Client: The target is LD-carboxypeptidase LdcB, of the LAS superfamily, from Alteromonadaceae: MIHADAWLGLNDQHLVDVGNGHQLHADAAHAFKAMQSHAAQDGQDMQIVSSYRGFQRQLSIWNRKWTGELPLLDETDQPLDAKALTDEQKVYAILTWSALPGGSRHHWGTDLDVYDKVAVEACGGKLDLIDAEYREGGPCFALANWMDAHLAEHGFMRPFLKNNGGVATELWHLSFAPTAAEFEALRNPEQLRASLAQAEMQGKSTVLAMFDELYPRYVLNEGVTA

The starting minibinder is: NPGNMTSDELERELLRLGREAAARGGDGDYQALADVVDAMTALEFAAFLRRFARSADDAEFAAVDEGLRQMREWLAAQQ

Modelled complex:
Amino acid sequence: MIHADAWLGLNDQHLVDVGNGHQLHADAAHAFKAMQSHAAQDGQDMQIVSSYRGFQRQLSIWNRKWTGELPLLDETDQPLDAKALTDEQKVYAILTWSALPGGSRHHWGTDLDVYDKVAVEACGGKLDLIDAEYREGGPCFALANWMDAHLAEHGFMRPFLKNNGGVATELWHLSFAPTAAEFEALRNPEQLRASLAQAEMQGKSTVLAMFDELYPRYVLNEGVTA
Amino acid sequence: NPGNMTSDELERELLRLGREAAARGGDGDYQALADVVDAMTALEFAAFLRRFARSADDAEFAAVDEGLRQMREWLAAQQ
Repeated sequence: MIHADAWLGLNDQHLVDVGNGHQLHADAAHAFKAMQSHAAQDGQDMQIVSSYRGFQRQLSIWNRKWTGELPLLDETDQPLDAKALTDEQKVYAILTWSALPGGSRHHWGTDLDVYDKVAVEACGGKLDLIDAEYREGGPCFALANWMDAHLAEHGFMRPFLKNNGGVATELWHLSFAPTAAEFEALRNPEQLRASLAQAEMQGKSTVLAMFDELYPRYVLNEGVTA
Repeated sequence: NPGNMTSDELERELLRLGREAAARGGDGDYQALADVVDAMTALEFAAFLRRFARSADDAEFAAVDEGLRQMREWLAAQQ
């Protein structure tokens, strides 16, 4: 049974360790290992960049981005100066690449970012996790094409495939659809609103004032309508 | 000597000193940690922080983030 708070990243009873400090939901972990083995047979060294992320970690990331202690990037991967932005501008700048605490799919343990480790090591060993790395000429292009062909047979999909005015395109971000659907059913906007109200969150009053727009746009990733 | 370290060596040393500072609870070597951070360019440090925030496990993130927070408080107190 999935705990009602699990979708917020507040309960981890459904998670298993999958190596190198990463955790996934047990069913997603089983499916990922099968997919990883299949990718390896086709010459792709699929490894995890990030997977489960708890509420408190997402809150820390949010607060650090708000204060400028973590970098903000625009949609072309150029740095923004957080101290030069209005509070509303900061909210949009952060949400382009990062979720609200409690609003991340990484909280479920069904979602993970992947890369081609051997290919990245051959190019100097550092992954910035940017679009260019997964397109033609980038070290993860072969992996991205492999995923286009094979994700569905393993139960995975990309929830951020097109930029619709919500979260930016993330070719590295995978979701195990059967289990993710259970977490989607647990989503409750008033539960998230209450969790944010209780958190030691920077920009809280601005986020709560904007919440009715932010929830469908970014948490549900419905984006913007014309 | 941070001035002679490669980018990879600086990142590893930052992680080590950050974890140790957090573990010592106020007795960390904040000058050493600050010297490592200062040896990185602003772009290198920003790129490192972005990668670290995305890829570290929760325990490592919490430890190093706390070490950096302690360093910043210590530096402010030196003014």

Consultant: Every structure and outcome here is computed rather than measured, with each effect drawn from a comparison of predicted interfaces.

Client: Is this binder improved by p.Asp65Ala?

Consultant: It appears not; predicted binding worsens greatly. Binder Asp65, in helix 4, hydrogen-bonds to target Ser60 and forms a salt bridge with target Arg64. Alanine can do neither and offers little packing in exchange, which may be why no reliable complex emerges.

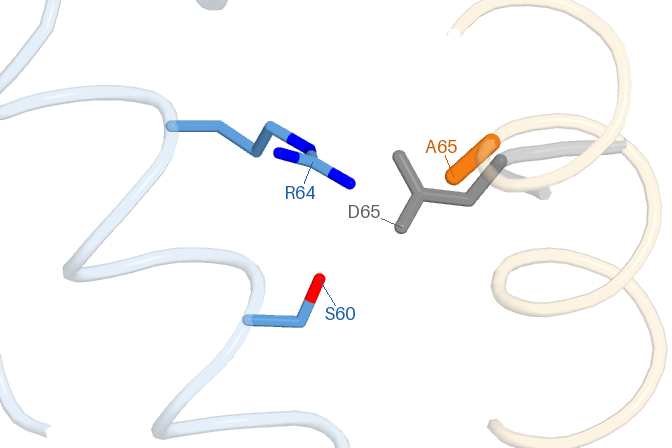
p.Asp65Ala laid onto the earlier pose, with the old side chain gray, the new one orange, and target Ser60 and Arg64 blue. Dashes in these pictures mark polar contacts in a single prediction; only those that persist from model to model count as bonds in the text.

Client: Is binding impaired by p.Leu49Phe?

Consultant: Yes, it is predicted to be impaired. Binder Leu49, in helix 3, rests against target Leu70. With phenylalanine the binder's placement becomes uncertain, suggesting that a rigid ring fits poorly despite being hydrophobic.

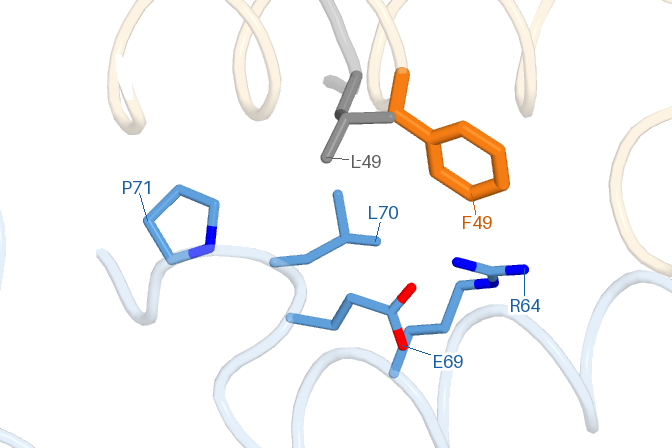
p.Leu49Phe with target Arg64, Glu69, Leu70 and Pro71.

Client: Would you keep the p.Ala46Lys design or drop it?

Consultant: Either way; predicted binding hardly shifts. Both side chains lie against target Pro71 from helix 3, and a new backbone hydrogen bond from binder Arg54 to target Ser50 brings no evident benefit. Alanine stays.

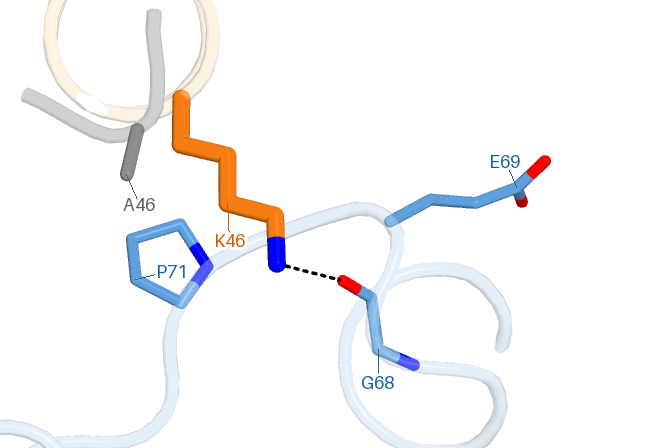
p.Ala46Lys with target Gly68, Glu69 and Pro71.

Client: Does p.Asp57Glu improve the binder?

Consultant: It appears not; the prediction is about the same. This binder loop residue keeps its charge and its contact with target Gly21, so a little extra length seems tolerated. The starting design remains the running best.

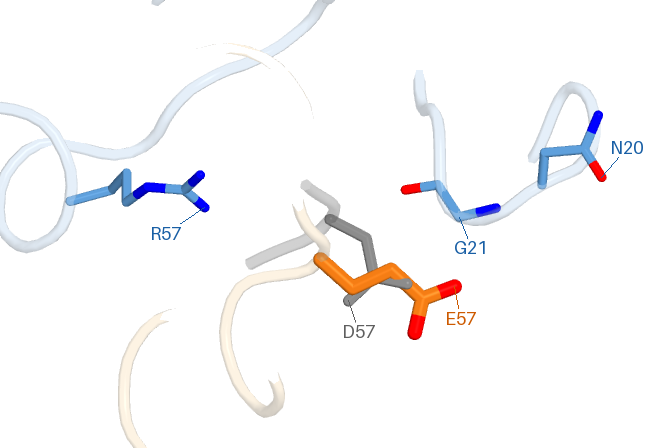
p.Asp57Glu with target Asn20, Gly21 and Arg57.

Client: Does p.Leu49Glu impair binding?

Consultant: Yes, severely, as modelled. The leucine that meets target Leu70 gives way to a carboxylate, and no dependable pose results. Placing a charge against that nonpolar patch is probably costly.

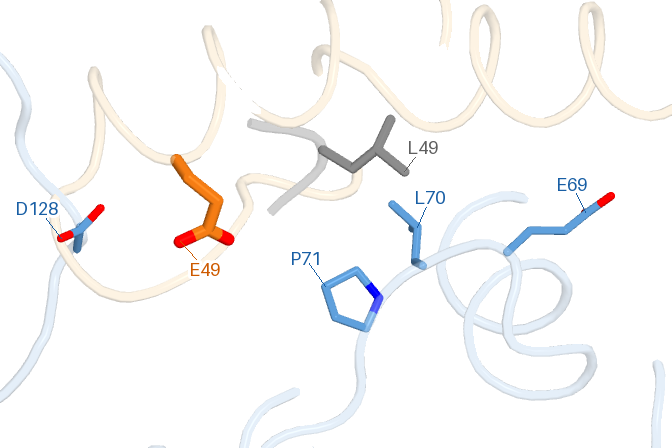
p.Leu49Glu laid onto the earlier pose, with target Glu69, Leu70 and Pro71.

Client: Should I keep or drop p.Ala56Glu?

Consultant: Drop it; predicted binding suffers badly. Binder Ala56 sits in the loop and hydrogen-bonds to target Arg57 through its backbone. Glutamate could in principle do likewise, yet the complex becomes uncertain, so perhaps a larger side chain is hard to accommodate.

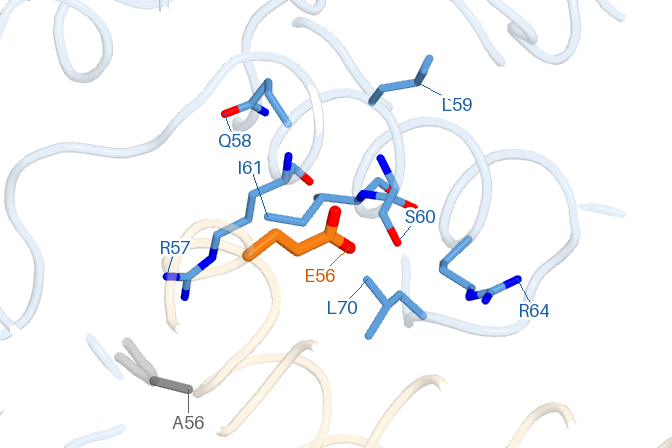
p.Ala56Glu laid onto the earlier pose, with target residues including Arg57, Ser60 and Ile61.

Client: Is the binder improved by p.Asp57Trp?

Consultant: It appears not; computed binding is far worse. The binder's aspartate touches target Gly21, whereas tryptophan leaves no trustworthy arrangement. Since glutamate is tolerated, the likely trouble is the ring's bulk, the lost charge, or both.

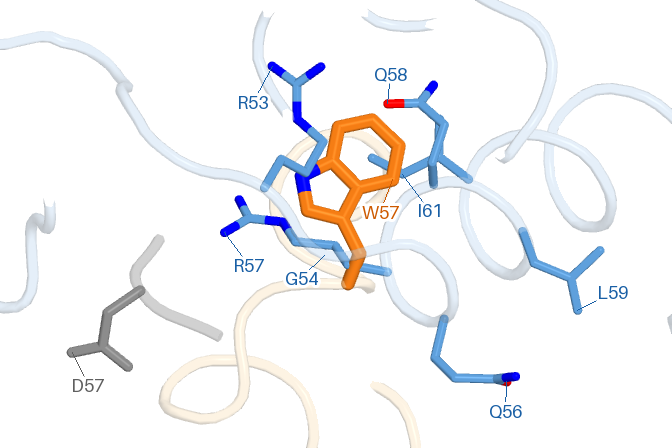
p.Asp57Trp laid onto the earlier pose, with target residues including Arg53, Gln56 and Arg57.

Client: Is binding harmed by p.Leu49Asp?

Consultant: Yes, the predicted harm is large. Aspartate is a short, charged substitute for the leucine against target Leu70, and the binder finds no convincing position. With both acids and phenylalanine faring worse, this spot seems to prefer an aliphatic side chain.

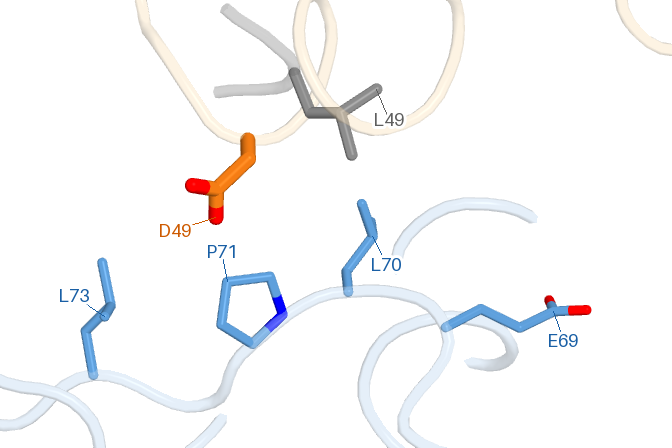
p.Leu49Asp with target Glu69, Leu70, Pro71 and Leu73.

Client: Would you keep p.Ala47Arg or drop it?

Consultant: Keep it; predicted binding improves, making this the running best. Binder Ala47, in helix 3, has no consistent partner, while arginine reaches target Asp128 and forms a salt bridge. The pose also shifts: binder Arg54 trades target Leu129 for Val49 and the Leu127 backbone, and binder Leu49 leaves target Leu70. The gain may therefore reflect reach and repositioning as much as charge.

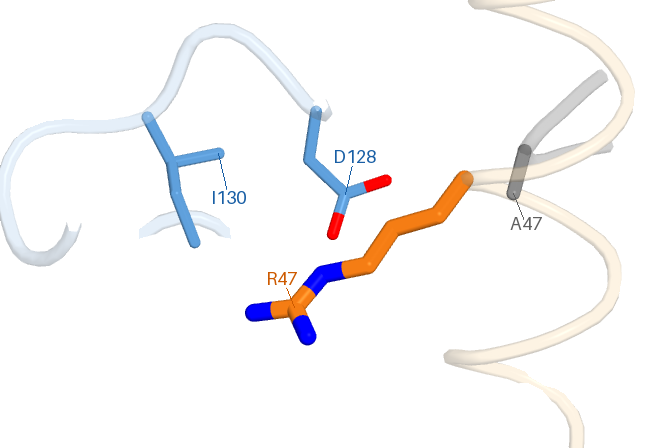
p.Ala47Arg with target Asp128 and Ile130.

Client: Is that design improved by p.Arg54Ile?

Consultant: It appears not; modelled binding falls sharply. Binder Arg54, in helix 3, contacts target Val49 and hydrogen-bonds to the backbone of target Leu127. Isoleucine leans on target Leu129 instead, and binder Asp58 loses its hydrogen bond to target Ser60. A long hydrogen-bond donor seems to matter here.

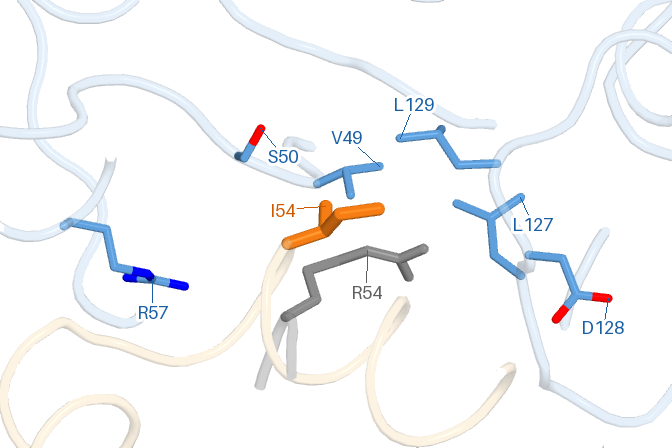
p.Arg54Ile with target residues including Val49, Leu127 and Leu129.

Client: Is binding impaired by p.Glu11Gln?

Consultant: Yes, heavily, according to the prediction. Binder Glu11, in helix 1, forms a salt bridge with target Lys126. Glutamine is similar in size but neutral and yields no reliable complex, which points to the charge as important.

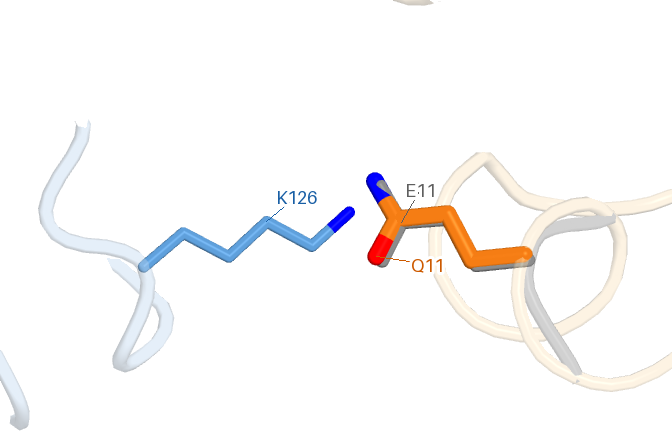
p.Glu11Gln laid onto the earlier pose, with target Lys126.

Client: Keep or drop p.Arg51Lys?

Consultant: Drop it; binding is expected to suffer. Binder Arg51, in helix 3, lies along target Lys126 and Leu127 and pairs with target Asp128. Lysine still touches Leu127 and hydrogen-bonds to its backbone, but lacks that salt bridge. The pose moves, and binder Asp8 loses its salt bridge to target Lys126. Positive charge alone is apparently insufficient.

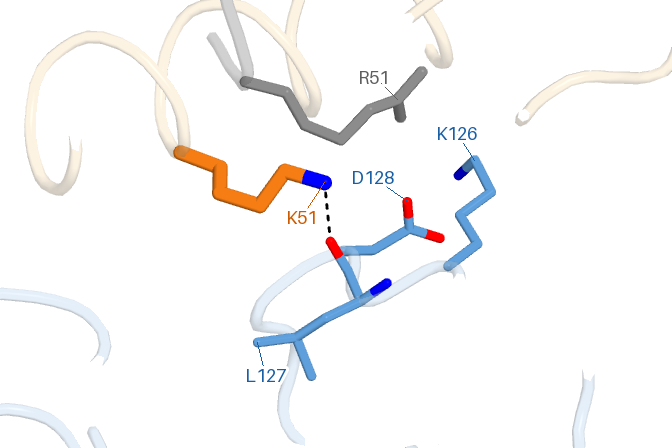
p.Arg51Lys with target Lys126, Leu127 and Asp128.

Client: Does p.Ala56Leu make a better binder?

Consultant: It appears not; predicted binding worsens. Leucine reaches target His22, while the backbone hydrogen bond to target Arg57 passes to binder Ser55. Binder Asp58 also loses its bonds to target Ser60 and Arg64. As with glutamate, a larger side chain seems to disturb how this loop sits.

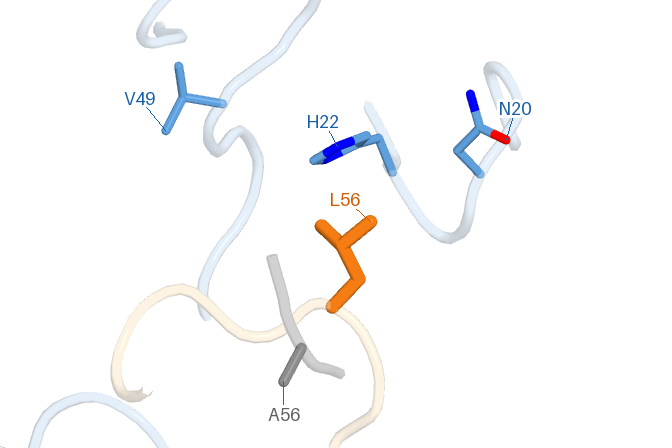
p.Ala56Leu, the old binder laid onto the new pose, with target Asn20, His22 and Val49.

Client: Is binding impaired by p.Asp65Met?

Consultant: Not at all; it is predicted to be enhanced, and this becomes the running best. In the pose adopted since p.Ala47Arg, binder Asp65 sits against target Glu69, a like charge. Methionine removes that repulsion and nestles among target Arg64, Glu69 and Leu70, while binder Leu49 regains target Leu70. It plausibly supplies packing that alanine cannot, though the alanine design has a different background.

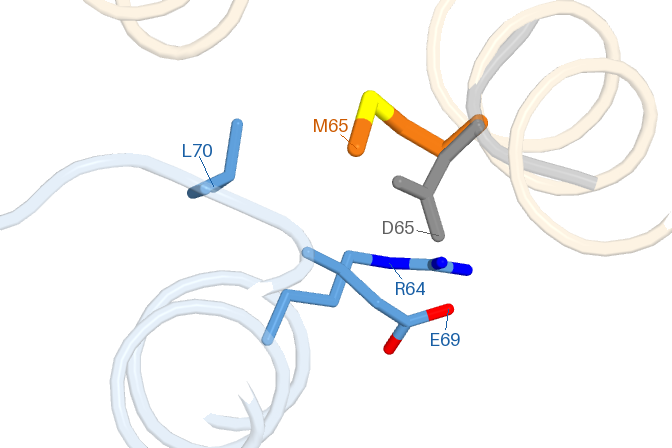
p.Asp65Met, the old binder laid onto the new pose, with target Arg64, Glu69 and Leu70.

Client: Would you keep the p.Phe61Thr design or drop it?

Consultant: Drop it; computed binding suffers greatly. Binder Phe61, in helix 4, spans target Arg57, Ile61, Arg64 and Leu70. Threonine is probably too small and polar to cover that surface, and the binder's position becomes unclear.

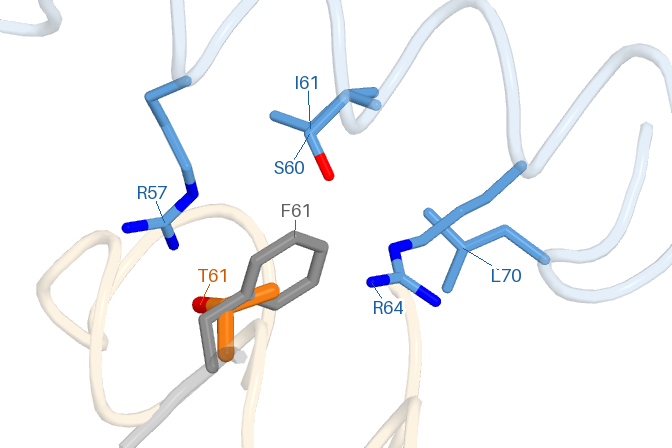
p.Phe61Thr laid onto the earlier pose, with target Arg57, Ser60, Ile61, Arg64 and Leu70.

Client: Is the binder improved by p.Asp8Val?

Consultant: It appears so; predicted binding strengthens, and valine joins the running best. Binder Asp8, in helix 1, by now only grazes target Gly125 and Lys126, whereas valine sits against both. A nonpolar side chain may suit the glycine backbone and the lysine's hydrocarbon stem. Elsewhere, binder Arg47 gains a salt bridge with target Asp77.

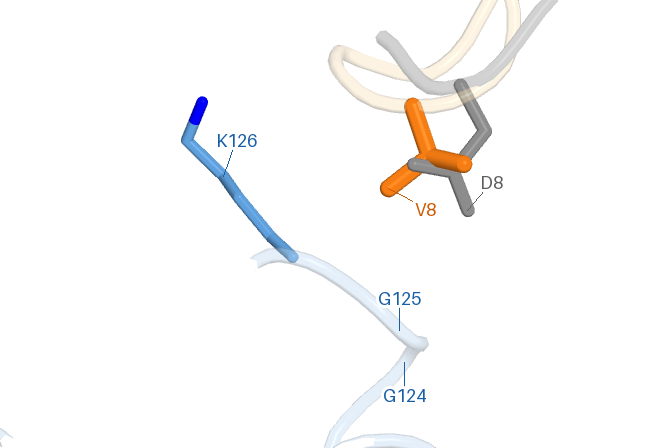
p.Asp8Val with target Gly124, Gly125 and Lys126.

Client: Does p.Arg50Gln impair binding?

Consultant: Not at all; modelled binding is enhanced, so the mutation is carried forward. Binder Arg50, in helix 3, touches target Leu73 and pairs with target Asp77. Glutamine keeps Leu73, adds target Trp97 and hydrogen-bonds to target Lys65. A neutral amide probably suits the lysine's neighborhood better, and the gain comes even though binder Arg47 loses its salt bridges to target Asp77 and Asp128.

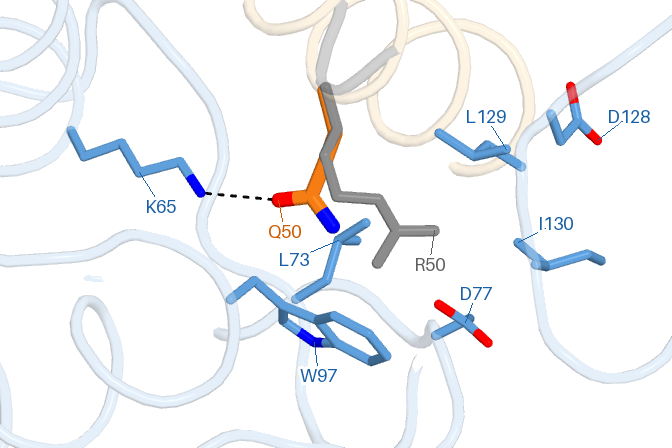
p.Arg50Gln with target residues including Lys65, Leu73, Asp77 and Trp97.

Client: Should I keep or drop p.Arg47Leu?

Consultant: Either way; expected binding barely moves, so arginine stays. Binder Arg47 hydrogen-bonds to the backbone of target Asp77 and rests on target Asp128 and Ile130. Leucine retains only Asp128, while binder Arg72 gains a salt bridge with target Glu69. In this background, charge at position 47 seems dispensable.

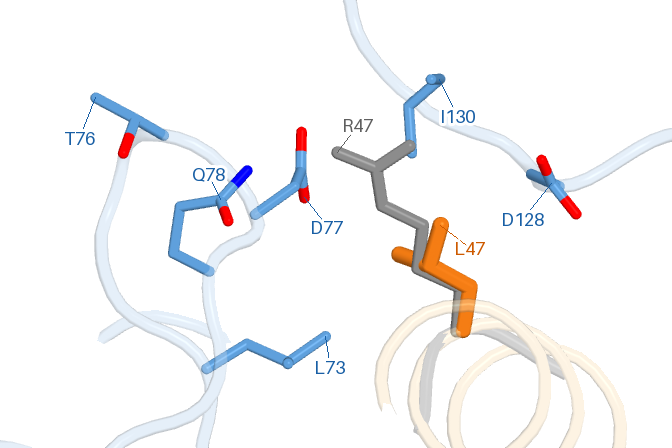
p.Arg47Leu with target residues including Asp77, Asp128 and Ile130.

Client: Which design is best overall?

Consultant: The one carrying p.Asp8Val/p.Ala47Arg/p.Arg50Gln/p.Asp65Met, which has a confidently modelled interface and is predicted to bind far better than the start. Its sequence is: NPGNMTSVELERELLRLGREAAARGGDGDYQALADVVDAMTALEFARFLQRFARSADDAEFAAVMEGLRQMREWLAAQQ

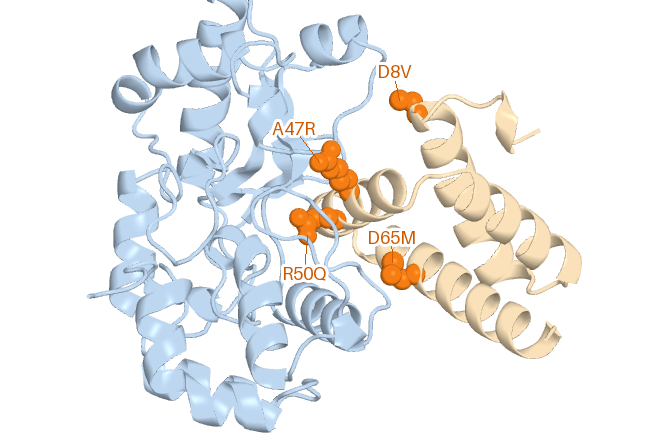
The whole final complex, with the target pale blue, the binder pale orange and the side chains that differ from the start as orange spheres.

Client: What does this target want from a binder?

Consultant: The predictions favor nonpolar packing around target Leu70, supplied by the binder's aliphatic Leu49, aromatic Phe61 and long, flexible Met65. Along the target loop from Gly125 to Ile130, they favor a compact hydrophobic residue at binder position 8, a negative charge at 11 facing target Lys126, and arginine over lysine at 51. Binder position 47 seems to want more reach than alanine provides, with leucine doing about as well as arginine.

They also favor glutamine at binder position 50, beside target Lys65 and Trp97, and arginine at 54, which in the final complex bonds to target Glu170 and the Trp97 backbone. The binder loop does best with a small residue at 56, whose backbone meets target Arg57. Lysine at binder position 46 and glutamate at 57 appear tolerated in the starting design.

The mutations they disfavor put an acid or phenylalanine at binder position 49, a larger side chain at 56 or tryptophan at 57, or they neutralize 11, swap 54 for isoleucine, or shrink 61 or 65. Contacts move as mutations accumulate, so each preference is best judged in the pose where it appears.